# Substitutions in an antibody Fv against a PapB/FocB family regulator

The target was the PapB/FocB family fimbrial expression transcriptional regulator from Escherichia coli.

Target sequence: MRHSTLNPDSIHAAKYLCTGKVMPEHFEQLMLLSKIRGKKINAALKDFLVNGKKRNERFCIYGISPGYFSHKLNQLRHCGRMIMD

Starting heavy (HC) and light (LC) chains, each numbered sequentially: VH: EVQLLESGGGLVQPGGSLRLSCAASGFTFRYHLSSWVRQAPGKGLEWVSSIYSLGGLIYYADSVKGRFTISRDNSKNTLYLQMNSLRAEDTAVYYCARFPLVALSEDNDPAVWGQGTTVTVSS VL: QAVLTQPASLSASPGASASLTCTLRSGISVGGNTIYWYQQKPGSPPQYLLRYYSDSVKQQGSGVPSRFSGSKDASANAGILLISGLQSEDEADYYCMIILKFRPVFGGGTKLTVL

All structures and binding changes described here were computed, not measured.

## HC L54→Y

HC L54, in CDR-H2, lay against target Q29, L30, L33 and I83, and its backbone hydrogen-bonded to Q29. With L54→Y, the binder ended up binding worse in the prediction. The variant could not be placed reliably, so a poor fit of the larger ring remained a guess. The starting sequence stayed as the working design.

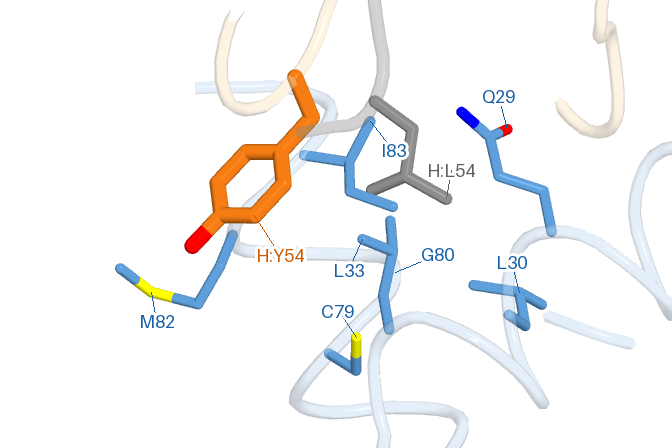
HC L54→Y, with the old side chain gray, the new one orange, and target Q29, L30, L33, C79, G80, M82 and I83 blue. Only one of the repeated predictions is pictured each time, with dashes for its possible hydrogen bonds; the text counts only contacts that most of the models share.

## LC T34→N

LC T34, in CDR-L1, touched target M23 and hydrogen-bonded to E25 through both backbone and side chain. Binding-wise, the T34→N variant was predicted to be improved, and it became the working design.

Asparagine traded those contacts for packing against target P24, and the pose shifted. HC L101 gained a backbone-to-backbone hydrogen bond with target M23 and contact with H26, while HC L54 reached target M84. HC Y31 lost target H26 and G80, and HC A103 lost target M23. The benefit probably came from this wider reseating more than from the asparagine's own contact.

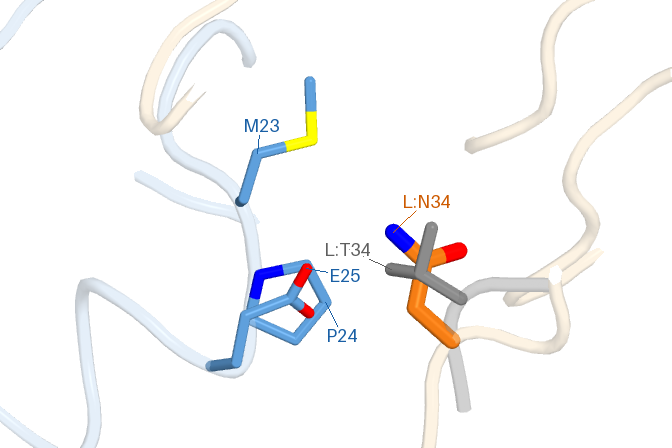
LC T34→N with target M23, P24 and E25.

## HC L57→M

HC L57, in CDR-H2, now rested on target I83. The binder was modified through L57→M, and its predicted affinity fell sharply. Methionine touched target Q29 instead, and HC Y52 lost its hydrogen bond to that residue. LC N34 and Y36 lost packing on target P24 and E25, although HC R30 and L54 gained contacts. The flexible, unbranched side chain may have intruded on the polar pairing at target Q29.

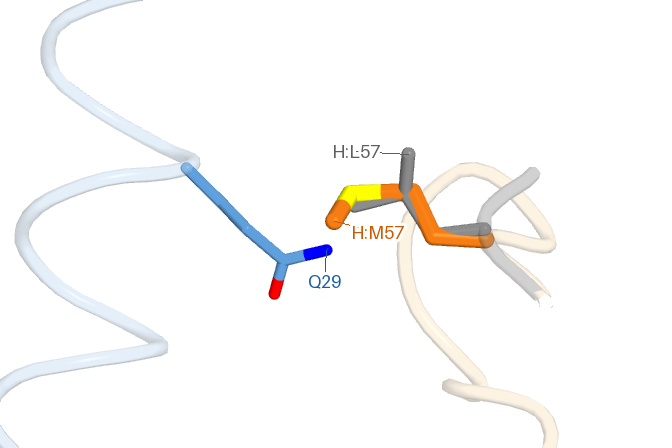
HC L57→M with target Q29, the old binder overlaid on the new pose.

## HC L54→I

In the working design, HC L54 touched M84 and D85 at the target's C-terminus. For L54→I, computed binding was about steady. Isoleucine kept both contacts and added target I83, apparently an even exchange between similar aliphatic side chains. Leucine was retained.

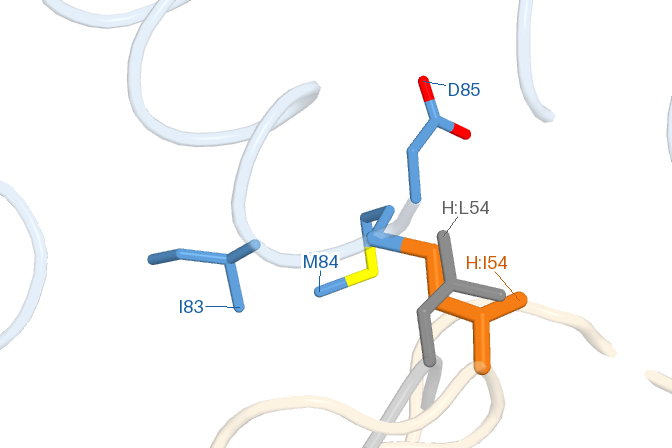
HC L54→I with target I83, M84 and D85, the old binder overlaid on the new pose.

## HC Y52→R

HC Y52, in CDR-H2, both lay against target Q29 and hydrogen-bonded to it. As for Y52→R, the modelled binder ended up binding far worse. Arginine kept a hydrogen bond to target Q29 but not the packing, and the pose moved. HC L54 exchanged target M84 for Q29, and LC Y53 lost its bond to target K46. A hydrogen-bond donor alone seemed unable to replace the ring.

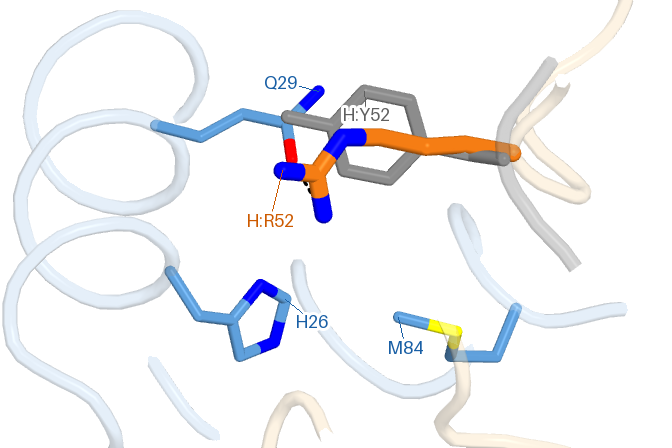
HC Y52→R with target H26, Q29 and M84.

## HC L101→F

HC L101, in CDR-H3, paired its backbone with that of target M23 and touched H26 and M84. In predicted binding, the L101→F variant was severely impaired. No dependable pose emerged. The rigid, bulkier ring may not have fitted where the two backbones needed to approach closely.

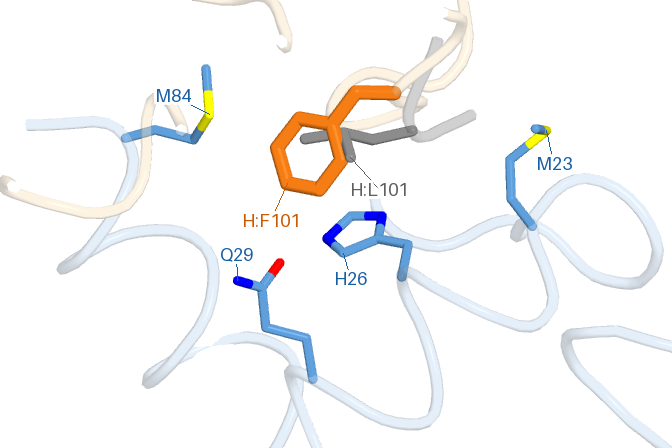
HC L101→F with target M23, H26, Q29 and M84.

## HC Y31→L

HC Y31, in CDR-H1, sat against target Y16 and M84. Once the binder carried Y31→L, its computed affinity dropped steeply. Leucine touched target H26 instead, in a shifted pose. LC N34 gained contacts with target E25, but HC Y52 lost its bond to target Q29 and HC V102 left target V22. Leucine probably lacked the reach and flat surface to span the tyrosine's two partners.

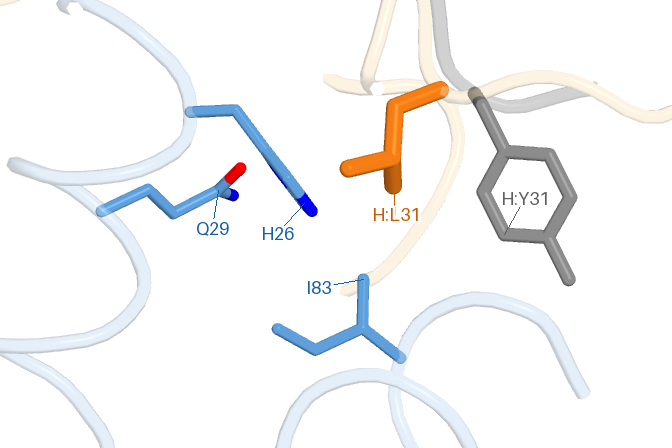
HC Y31→L with target H26, Q29 and I83, the old binder overlaid on the new pose.

## LC Y36→D

LC Y36, in CDR-L1, leaned on target E25 and hydrogen-bonded to it. For Y36→D, predicted binding was much lower. The variant's placement was too uncertain to assign contacts. A likely cause was replacing a hydrogen-bond donor with a short, negative side chain facing another carboxylate.

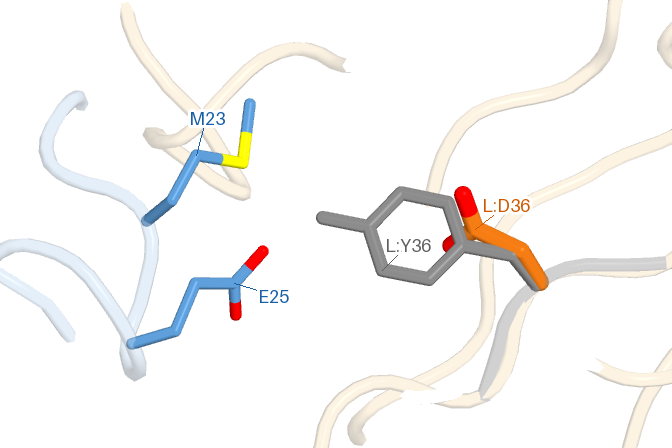
LC Y36→D with target M23 and E25, the variant overlaid on the earlier pose.

## LC Y53→R

LC Y53, in CDR-L2, covered target P24 and V50 and hydrogen-bonded to K46. With Y53→R, the binder ended up with far weaker expected binding. No trustworthy pose was found. Arginine plausibly covered the nonpolar patch poorly while bringing positive charge near the target's lysine.

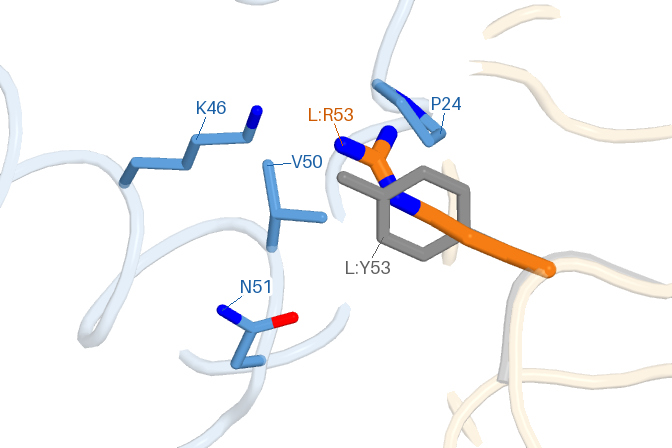
LC Y53→R with target P24, K46, V50 and N51, the variant overlaid on the earlier pose.

## HC V102→W

HC V102, in CDR-H3, contacted target Y16 and V22. Binding-wise, the V102→W variant was modelled as greatly impaired. Its contacts could not be established, but tryptophan may have been too large to lie against these target loop residues.

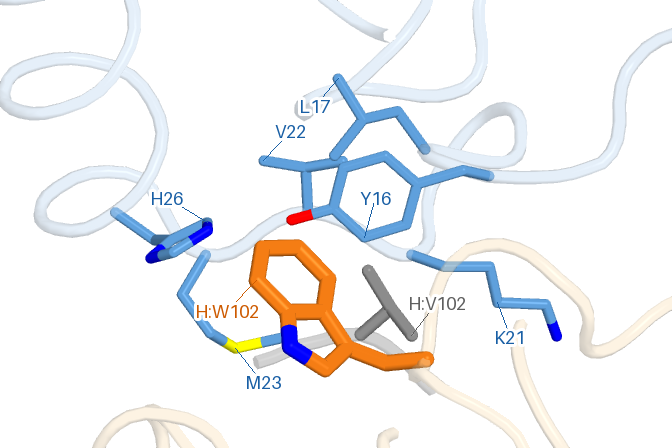
HC V102→W with target Y16, L17, K21, V22, M23 and H26.

## LC F102→S

LC F102, in CDR-L3, lay on the helical target residues Q29 and L32. The binder was altered through F102→S, and its predicted affinity fell a long way. The model settled on no reliable arrangement. Small, polar serine presumably could not supply the ring's broad contact with the helix.

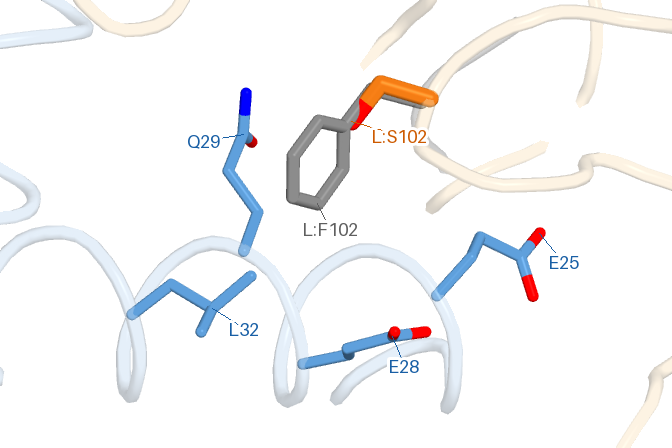
LC F102→S with target E25, E28, Q29 and L32, the variant overlaid on the earlier pose.

## LC R51→V

LC R51, a framework residue, touched target M23. For R51→V, computed binding was far lower, and the pose was uncertain. Arginine's long side chain can provide packing as well as charge, and valine may have been too short to reach the methionine. That contact alone did not clearly explain so large a loss.

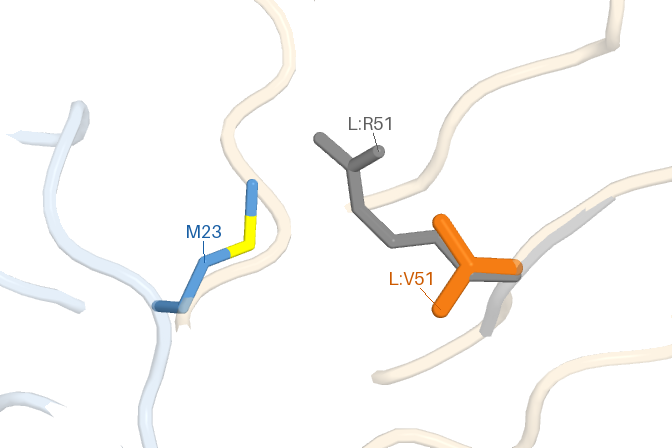
LC R51→V with target M23, the variant overlaid on the earlier pose.

## HC L54→S

HC L54 still touched target M84 and D85 in the working design, which carried only LC T34→N. As for L54→S, the binder ended up binding better in the model, and the substitution was carried forward.

Serine lay against target I83 and D85 and hydrogen-bonded to the I83 backbone through both its hydroxyl and its own backbone. LC N34 gained a bond to target E25, while LC K101 gained a backbone bond to target Q29 and contact with L32. Serine may have allowed a better seating against the target's C-terminal end, though the contribution of its own hydrogen bonds was unclear.

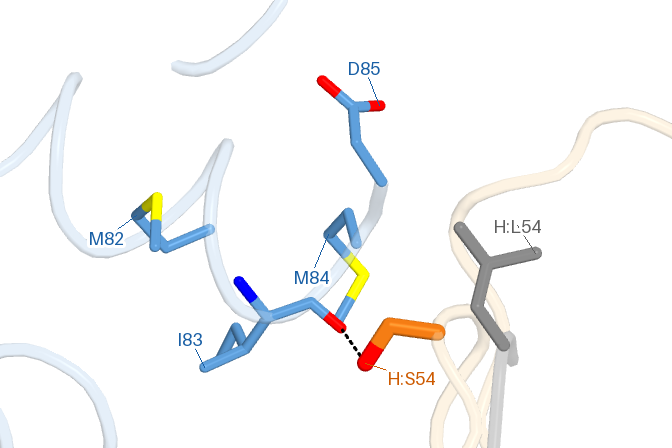
HC L54→S with target M82, I83, M84 and D85.

## LC I99→W

LC I99, in CDR-L3, rested against target E25. The I99→W variant was strongly impaired in predicted binding and gave no credible pose. The indole may have crowded target E25, which was also held by LC N34 and Y36.

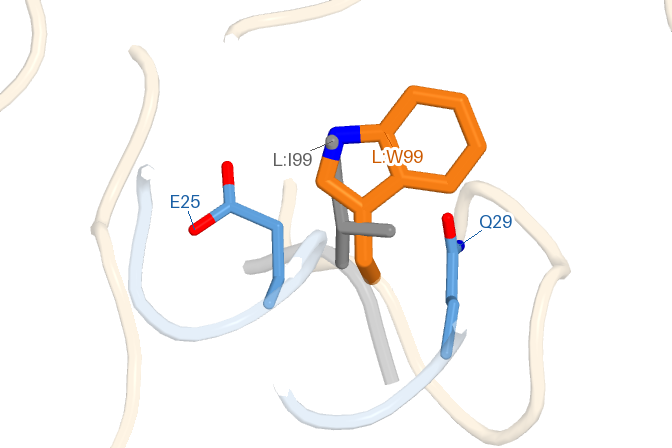
LC I99→W with target E25 and Q29.

## HC S54→M

HC S54 hydrogen-bonded to the backbone of target I83 and touched I83 and D85. The binder was modified through S54→M, and its computed affinity held roughly steady. Methionine lay on target M84 and D85 without those bonds, and HC Y52 lost contact with target M84. Neither small size nor hydrogen bonding therefore seemed essential here, perhaps because packing compensated. The working design kept serine.

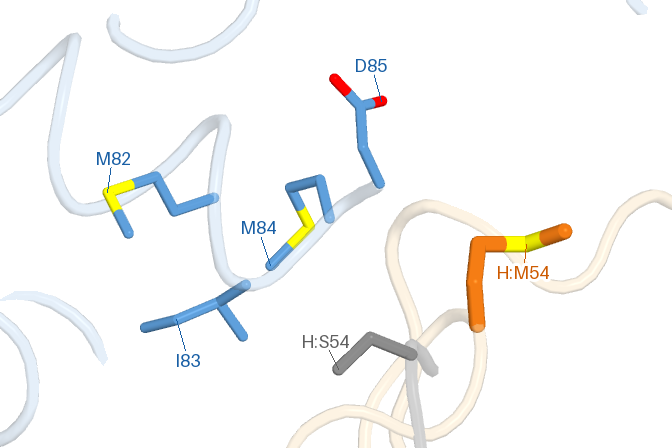
HC S54→M with target M82, I83, M84 and D85.

## LC T34→N with HC L54→S

The best design combined these two substitutions. It was predicted to bind far better than the start, with moderate confidence in its modelled interface.

Final sequence: VH: EVQLLESGGGLVQPGGSLRLSCAASGFTFRYHLSSWVRQAPGKGLEWVSSIYSSGGLIYYADSVKGRFTISRDNSKNTLYLQMNSLRAEDTAVYYCARFPLVALSEDNDPAVWGQGTTVTVSS VL: QAVLTQPASLSASPGASASLTCTLRSGISVGGNNIYWYQQKPGSPPQYLLRYYSDSVKQQGSGVPSRFSGSKDASANAGILLISGLQSEDEADYYCMIILKFRPVFGGGTKLTVL

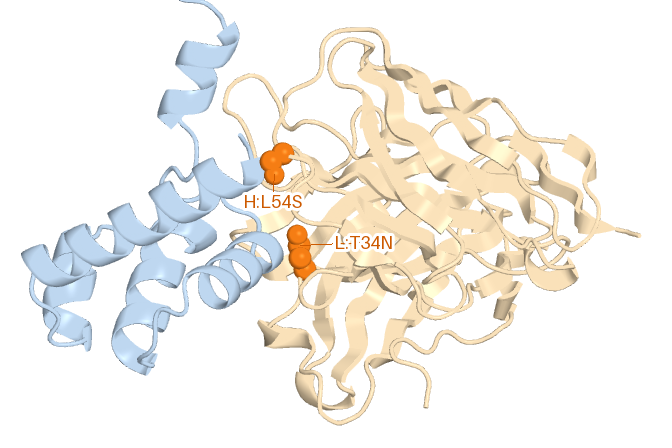
The whole final complex, with the target pale blue, the binder pale orange, and the side chains from LC T34→N and HC L54→S as orange spheres.

On the heavy chain, the predictions favored tyrosines at HC 31, against target Y16 and M84, and at HC 52, bonded to target Q29. They favored modest aliphatic side chains at HC 57, against target I83, and at HC 101 and 102, where CDR-H3 met the target loop around M23. HC 54 was more permissive: serine beat leucine, methionine roughly matched serine, and isoleucine matched leucine. Tyrosine there was unfavorable, though tried only in the starting design.

On the light chain, the predictions favored N34, Y36 and I99 around target E25, and the long R51 beside target M23. They also favored rings at LC 53, over target P24 and V50, and at LC 102, on the target helix bearing Q29.

The changes to avoid, by these predictions, were removing contacting aromatic rings, putting large rings at HC 101, HC 102 or LC 99, using methionine at HC 57, shortening LC R51, and placing like charges near target E25 or K46.